Mutating a minibinder against a phage ParB/Sulfiredoxin domain-containing protein

A phenylalanine on one of the target's helices marks this site, with leucines nearby and lysine, arginine and histidine side chains around them. The target is a ParB/Sulfiredoxin domain-containing protein from an unclassified Caudoviricetes phage, and the sequence shown may be just one domain of it. All structures and binding outcomes here were computed, not measured.

Target sequence: MLDPLTIDPKELGFSWVDETGKYRCWMTERMNRYAERYLKPIVIEVDHDYAKHIFRACGIEQHRLLRITPQVIAQRPVLYVELGDGSHKLVDGNHRYLKASLLGWKDVPAYLFKKKLADDFELDIPPHMNEKCKQHIPSFSGIR

Starting 73-residue binder: MSDQQLFFEVMKKTVEIVKENPELSDETVIKKVEKLFDTKKILKKNGVKDPENFFKILLFFIKSDDDDFKFKF

Predicted complex (target, then binder):
């Protein structure tokens, strides 16, 4: 895991407070560069319940939806992370996923970061820093 | 207005109709939107193969048990 005290805040990507109240953050720009060089895309299923969650959290944002064409969805894989409990989290491409759902797609391309690999791109945030990180490391690259 | 902008306007109007008239059936909402836009043409130009399925999905997104949701436009 990356040390949050040494990372430039501008390099932070997706931030999320999980079910336990823990602040989590992935370096999605670094993940995209790594994936483009070393990973092959897979397909992941479009789950309309998950897309509903994205829609309700982000709403309909004209500027994002206008930029996302079917070609963009097909050519820019989303970032899909395996969590420690075996579940998955979409840490980049939430609006592409939402648009694909609205278009009726069954699948989208994704780069899968299995747990061990995903940990190389997640900040290692000590428990005593949790509340400070929530207040001082804003991220808008994914679902709030 | 571009094809992508018209796609957004169809979605926006659908949300507005549901927000202003929460009692309306899905079919009534869709008919109201279809009176304002050539929805089949607009949606197909934007990559939607099945306009009826598009509205089913969109209305599923809009209609929720969570009243804290606020639409952003």
């Amino acid at each position: 895991m990356l040390d949050p005290l040494t990372i430039d805040p501008k390099e932070l990507g997706f931030s999320w407070v999980d079910e336990t109240g823990k602040y989590r953050c992935w370096m999605t720009e670094r993940m995209n560069r790594y994936a483009e060089r070393y990973l092959k895309p897979i397909v992941i299923e479009v789950d309309h319940d998950y897309a509903k969650h994205i829609f309700r959290a982000c709403g309909i944002e004209q500027h994002r939806l206008l930029r996302i064409t079917p070609q963009v969805i097909a050519q820019r894989p989303v970032l899909y992370v395996e969590l420690g409990d075996g579940s998955h989290k979409l840490v980049d491409g939430n609006h592409r996923y939402l648009k694909a759902s609205l278009l009726g797609w069954k699948d989208v391309p994704a780069y899968l970061f299995k747990k061990k690999l995903a940990d190389d791109f997640e900040l290692d945030i000590p428990p005593h820093m949790n509340e400070k990180c929530k207040q001082h490391i804003p991220s808008f690259s994914g679902i709030r | 207005m571009s094809d992508q902008q018209l796609f957004f306007e169809v979605m926006k109007k659908t949300v507005e109709i549901v927000k202003e008239n929460p009692e309306l059936s899905d079919e009534t909402v869709i008919k109201k939107v279809e009176k304002l836009f050539d929805t089949k043409k607009i949606l197909k130009k934007n990559g939607v193969k099945d306009p009826e399925n598009f509205f089913k999905i969109l209305l599923f997104f809009i209609k929720s048990d969570d009243d804290d949701f606020k639409f952003k436009f």

The starting model met the target with its first and fourth helices, the loop before the fourth helix, and its C-terminal tail. In each round, a script mutated the best design so far, called the reference, and the variant was compared with it.

Round 1. The mutations p.Gln4Leu/p.Met11Ala altered the binder's first helix. Gln4 had rested on target Leu66 and hydrogen-bonded to its backbone, while Met11 had reached target Ile60, Leu65 and Leu102. Predicted binding was sharply reduced, and the variant could not be placed reliably. Leucine cannot form that side-chain hydrogen bond and alanine has little reach, so either change could have been responsible.

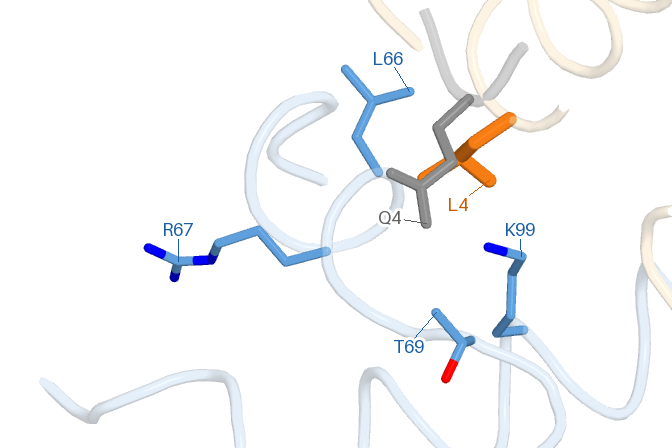
Close-up of p.Gln4Leu near target Leu66, Arg67, Thr69 and Lys99, with the old side chain gray, the new one orange and target residues blue. Dashes in these pictures mark polar contacts in a single prediction; the text goes by what most predictions agree on, which may be fewer bonds.

Round 2. In the binder's fourth helix, p.Phe61Pro replaced a ring that lay among target Ala51, Lys52, Phe55, Leu98 and Leu102. The residue's backbone had also hydrogen-bonded to target Arg56. Predicted binding was greatly reduced, and no dependable complex emerged. Proline probably left this largely hydrophobic pocket unfilled and may also have distorted the helix.

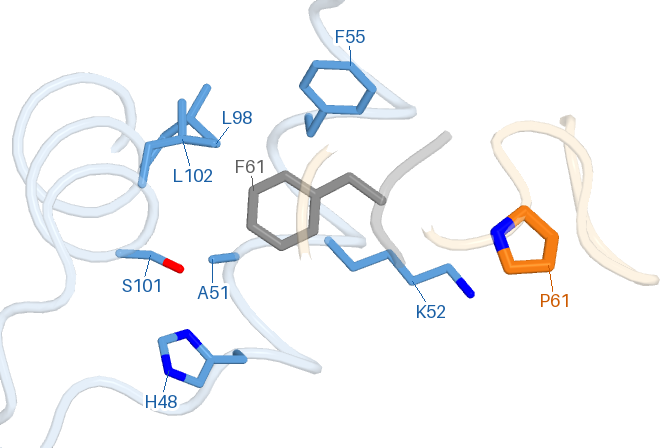
The p.Phe61Pro variant overlaid on the reference pose, with target Ala51, Lys52, Phe55, Leu98 and Leu102.

Round 3. The same binder ring, seated between target Phe55 and Leu102, was exchanged in p.Phe61Leu. Predicted binding was reduced by a wide margin. Leucine kept most of the ring's neighbors but lost target Leu98 and the backbone bond to Arg56, and binder Phe8 and Met11 came away from target Ile60. Hydrophobicity alone seemed insufficient, perhaps because the pocket needed the length and flat face of a ring.

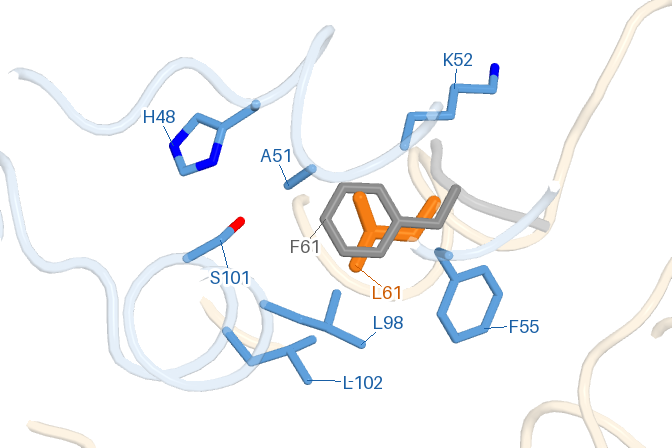
Close-up of p.Phe61Leu among target Ala51, Lys52, Phe55, Leu98 and Leu102.

Round 4. Two binder side chains grew in p.Phe7Trp/p.Leu58Phe. Phe7 had lain against target Lys99, and Leu58 against target Phe55 and Leu102. The pair left predicted binding much reduced. Trp7 still met Lys99, but Phe58 held only Phe55, and binder Met11 lost target Ile60 and Leu102. The added bulk may have pushed the helices out of position, though the two effects could not be separated.

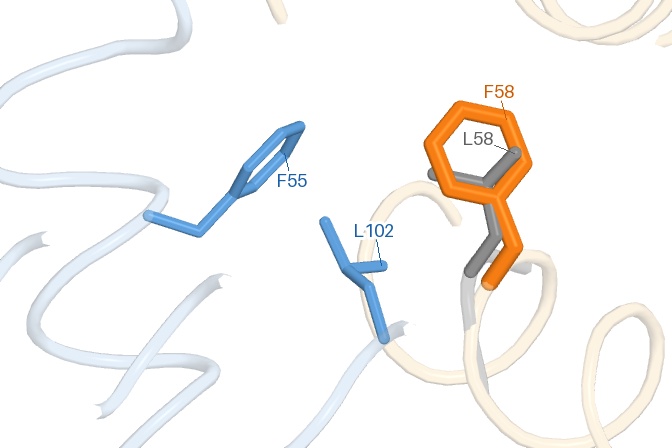
Close-up of p.Leu58Phe beside target Phe55 and Leu102.

Round 5. With p.Phe61Val, a short, branched side chain replaced the binder ring that had reached target Leu98. Predicted binding was strongly reduced, and the model gave no trustworthy arrangement. Valine is smaller than leucine and less suited to helices, so an underfilled pocket was again a likely cause.

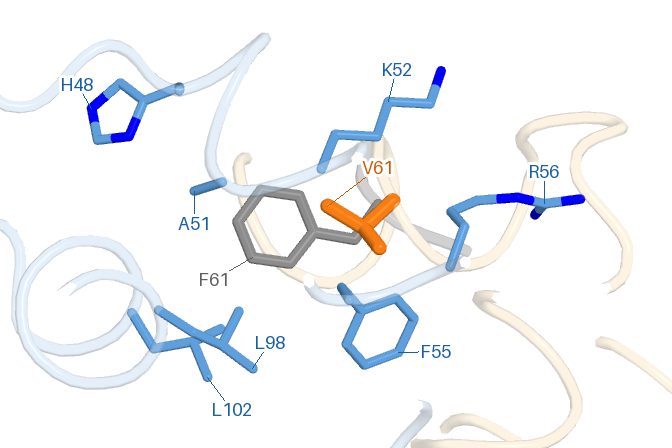
The p.Phe61Val variant overlaid on the reference pose, with target Ala51, Lys52, Phe55, Arg56, Leu98 and Leu102.

Round 6. The mutation p.Asn46Tyr fell in the binder's third helix, where asparagine had only grazed target Pro70 and Leu103. Predicted binding was heavily reduced. Tyrosine brushed those residues as well as target Leu66 and Lys99 without settling against any, and binder Phe7 lost its contact with Lys99. The new ring may have crowded Phe7, but the contacts did not fully explain so large a drop.

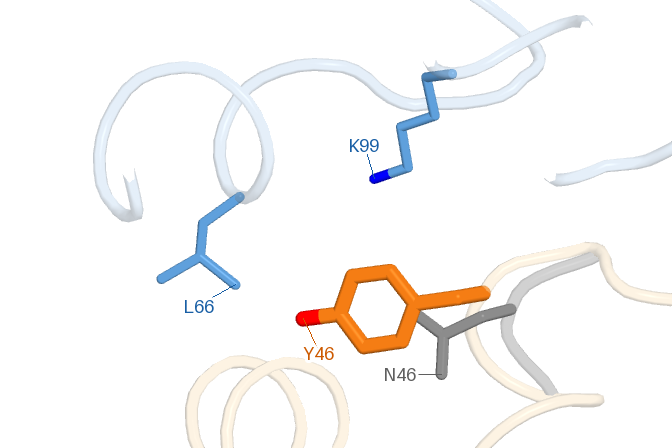
Close-up of p.Asn46Tyr near target Leu66 and Lys99.

Round 7. In the fourth helix, p.Phe60Asn removed a binder ring that had leaned on target His48, Asp49 and Lys52, with a backbone hydrogen bond to Lys52. Predicted binding was improved, and this variant became the reference. Asn60 kept the backbone bond but gave up the ring's contacts. Binder Phe8 and Met11 also lost target Ile60, and binder Lys63 lost its backbone bond to Lys52. A small polar residue may have suited this charged rim better, although the contacts alone did not account for the gain.

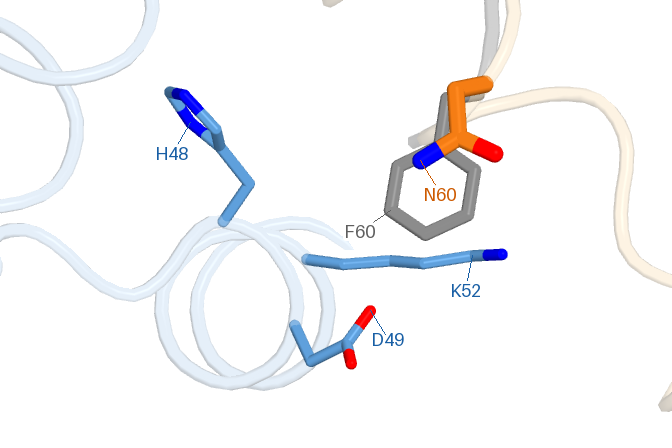
Close-up of p.Phe60Asn beside target His48, Asp49 and Lys52.

Round 8. Next came p.Met11Trp/p.Asn60Gln. Binder Met11 had been touching target Leu65 and Leu102, and Asn60 had bonded to target Lys52 through its backbone. Predicted binding was severely reduced, with the binder's position left uncertain. Tryptophan may have been too bulky for the space between the leucines, but the longer amide at position 60 was not tested alone.

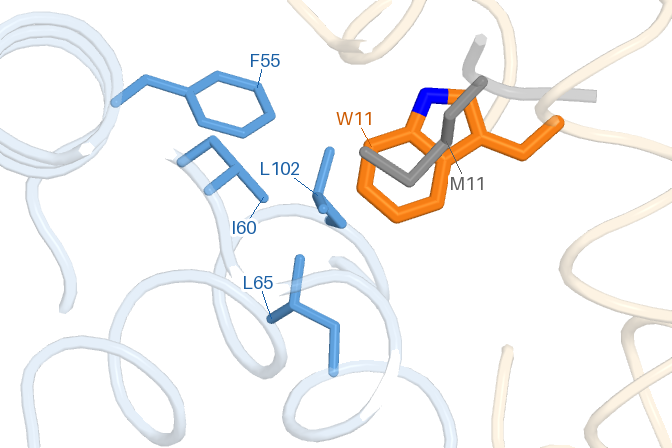
Close-up of p.Met11Trp with target Phe55, Ile60, Leu65 and Leu102.

Round 9. The pair p.Val48Glu/p.Ile57Phe changed a binder loop valine that had touched target Leu103 and a fourth-helix isoleucine beside target His48, Ser101 and Leu102. The variant had no credible docking, and its predicted binding was greatly reduced. A charge against a leucine and a rigid ring in a close-fitting spot were both plausible causes.

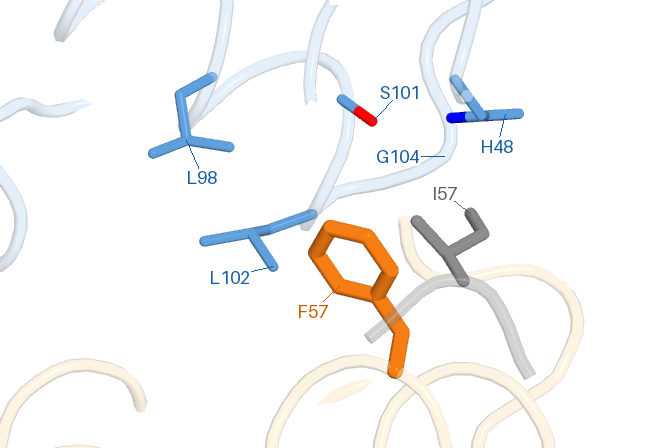
Close-up of p.Ile57Phe with target His48, Leu98, Ser101 and Leu102.

Round 10. Two conservative mutations were combined in p.Phe54Tyr/p.Asp66Glu. Binder Phe54 had rested on target Leu102, and the backbone of Asp66, in the tail, had bonded to target Arg56. Predicted binding was reduced, though less than in the earlier losses. Both contacts survived, and binder Gln4 gained a hydrogen bond to the backbone of target Leu66, but binder Met11 lost Leu102. The added hydroxyl might have disturbed that hydrophobic cluster, though the glutamate could also have contributed.

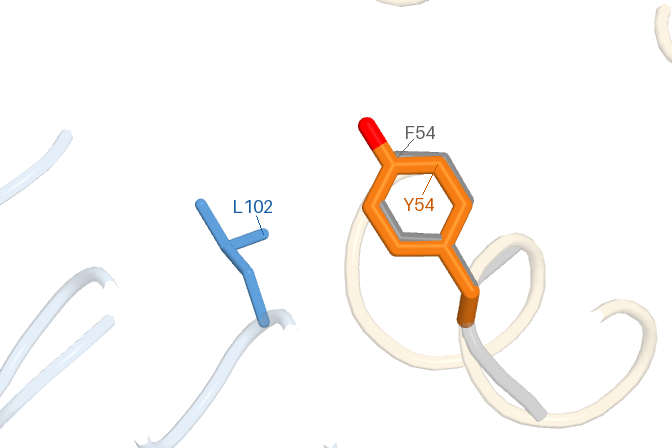
Close-up of p.Phe54Tyr beside target Leu102.

Round 11. The mutation p.Phe61Glu put an acid in place of the binder ring enclosed by target Ala51, Lys52, Phe55, Leu98 and Leu102. Predicted binding was reduced drastically, and no reliable placement was found. Although target Lys52 and Arg56 were close, any attraction to them probably could not make up for losing the ring and burying a charge.

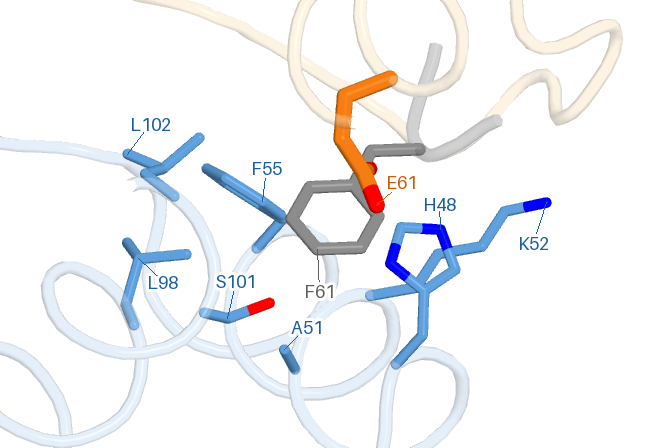
Close-up of p.Phe61Glu among target Ala51, Lys52, Phe55, Leu98 and Leu102.

Round 12. Adjacent rings on the binder's first helix were replaced in p.Phe7Met/p.Phe8Asp. Phe7 had touched target Lys99, and Phe8 had covered target Gln62 and Leu65. Predicted binding was markedly reduced, and the complex was poorly defined. A short, charged aspartate seemed a poor partner for Leu65, but this round could not assign the loss to one mutation.

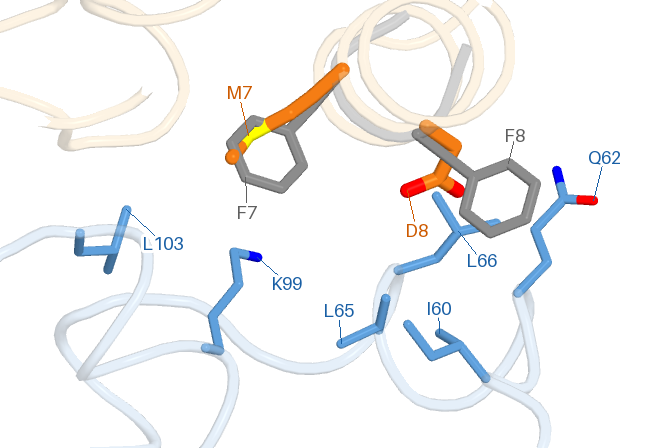
The p.Phe7Met/p.Phe8Asp variant overlaid on the reference pose, with target Ile60, Gln62, Leu65, Lys99 and Leu103.

Round 13. In p.Phe7Ala/p.Phe71Tyr, the binder ring beside target Lys99 was cut back, and a tail ring lying on target Phe55 gained a hydroxyl. A large reduction in predicted binding followed, without a convincing bound model. Alanine may have left a gap along the first helix, or the hydroxyl may have fitted poorly near Phe55.

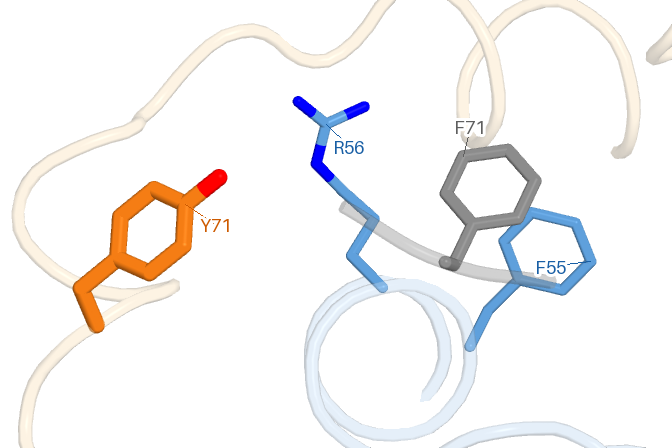
The p.Phe71Tyr mutation overlaid on the reference pose, with target Phe55 and Arg56.

Round 14. The mutations p.Phe54Val/p.Phe69Ser shrank binder residues that had contacted target Leu102 and Arg56, respectively. Predicted binding was far below that of the reference, and the binder found no well-supported position. Valine probably covered less of the leucine, and serine offered no flat face for the arginine to lie on. Their separate costs remained unknown.

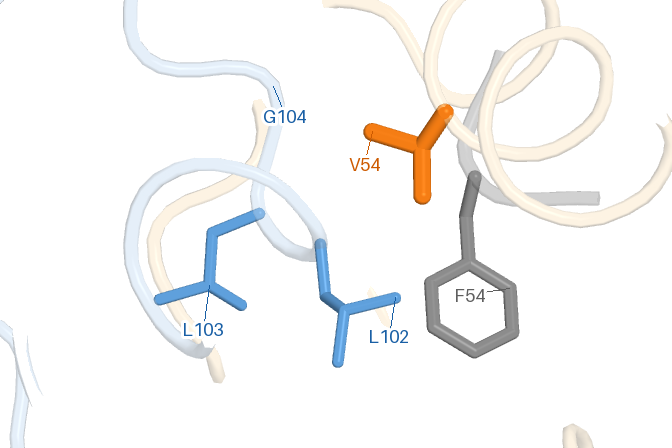
Close-up of p.Phe54Val with target Leu102, Leu103 and Gly104.

Round 15. Near the binder's N-terminus, p.Gln4Tyr replaced the glutamine resting on target Leu66. Predicted binding was steeply reduced. Tyrosine kept Leu66 and also reached target Thr69, so the contacts offered no explanation. Touching more of the target did not in itself make a better design.

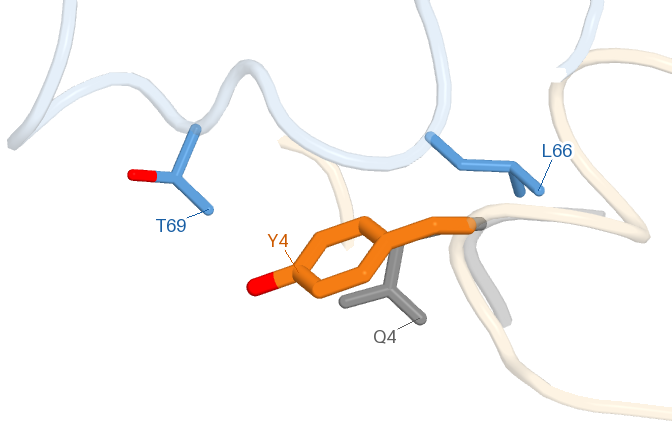
Close-up of p.Gln4Tyr beside target Leu66 and Thr69.

Round 16. The first helix was altered by p.Phe7Met/p.Met11Ile. Binder Phe7 had lain against target Lys99, and Met11 against target Leu65 and Leu102. Together the mutations improved predicted binding, and both joined Asn60 in the new reference. Met7 only skimmed Lys99 and Leu103, and Ile11 only skimmed Leu65 and Leu102. However, binder Phe8 regained target Ile60, and binder Lys63 recovered its backbone bond to target Lys52. The pair may have let the binder seat better, though neither could be credited alone. With Met7 tolerated here, Asp8 became the likelier cause of the loss in round 12.

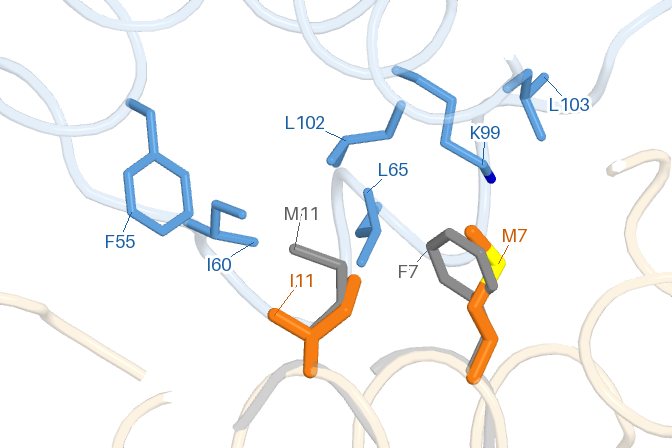
Close-up of p.Phe7Met/p.Met11Ile with target Ile60, Leu65, Lys99, Leu102 and Leu103.

Round 17. This time p.Leu58Phe was made alone, replacing the binder leucine that bridged target Phe55 and Leu102. Predicted binding was greatly reduced. The ring touched both residues, but binder Phe8 lost target Ile60, and the backbones of binder Ile62 and Lys63 lost their bonds to target Arg56 and Lys52, respectively. As in round 4, the larger side chain may have displaced its neighbors.

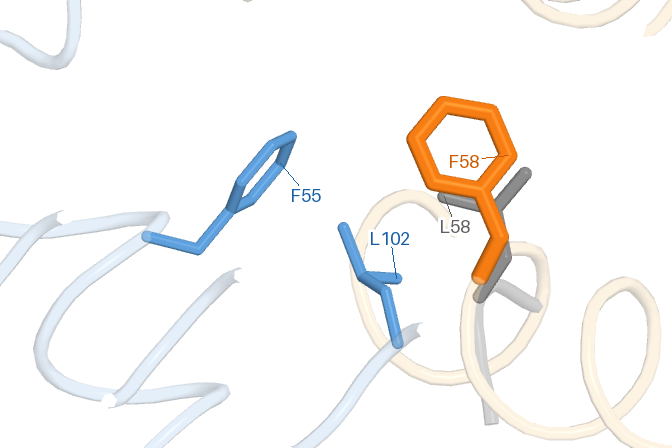
Close-up of p.Leu58Phe with target Phe55 and Leu102.

Round 18. The pair p.Ile11Lys/p.Phe71Met changed the binder isoleucine in light contact with target Leu65 and Leu102, and the tail ring on target Phe55. Predicted binding was sharply reduced, and no pose could be trusted. Lysine would have brought a charge close to the leucines, while methionine removed an aromatic pairing, and either might have been costly.

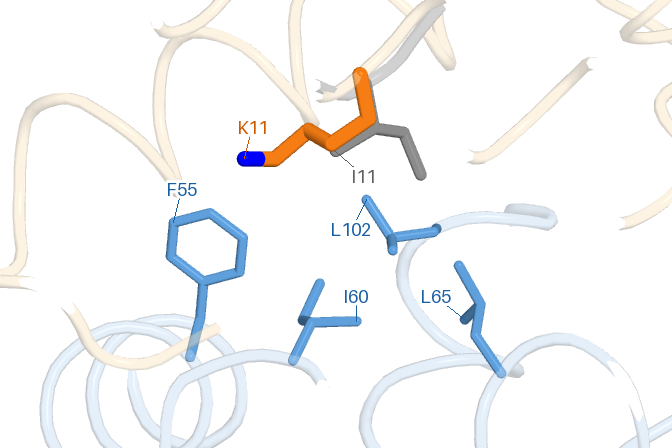
The p.Ile11Lys mutation overlaid on the reference pose, with target Phe55, Ile60, Leu65 and Leu102.

The best design overall came from round 16 and carried p.Phe7Met/p.Met11Ile/p.Phe60Asn. Its interface was modelled with confidence, and its predicted binding was improved over the start.

Final binder: MSDQQLMFEVIKKTVEIVKENPELSDETVIKKVEKLFDTKKILKKNGVKDPENFFKILLNFIKSDDDDFKFKF

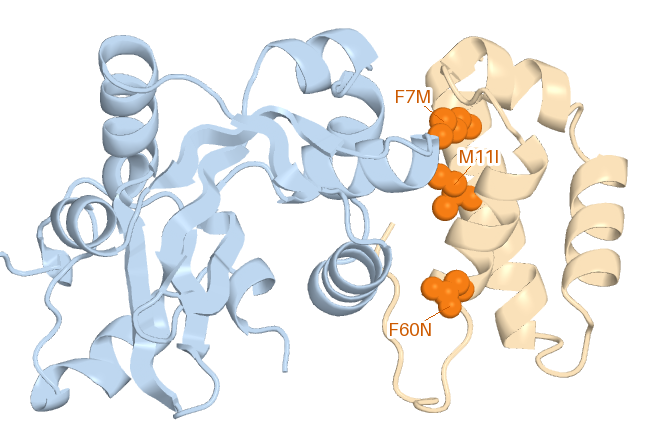
The whole final complex, with the target pale blue, the binder pale orange and the side chains that differ from the start as orange spheres.

The predictions favored a close hydrophobic fit around target Phe55 and Leu102. The clearest requirement was binder Phe61, reaching to target Leu98, where proline, leucine, valine and glutamate all fell far short. Beside it, binder position 58 preferred leucine to a ring. Binder Phe8, Val48, Phe54, Ile57, Phe69 and Phe71 supplied further nonpolar contacts and looked worth keeping, though each was changed only in a pair.

Around that core, the models favored the binder backbone at the end of the fourth helix and in the tail bonding to target Lys52, Arg56 and Ile60. They preferred asparagine to phenylalanine at binder position 60, facing the charged rim, and the medium-sized hydrophobic pair Met7 and Ile11 on the first helix. They argued against tyrosine at binder positions 4 and 46, charges facing the target's leucines, and extra bulk where the fit was already close.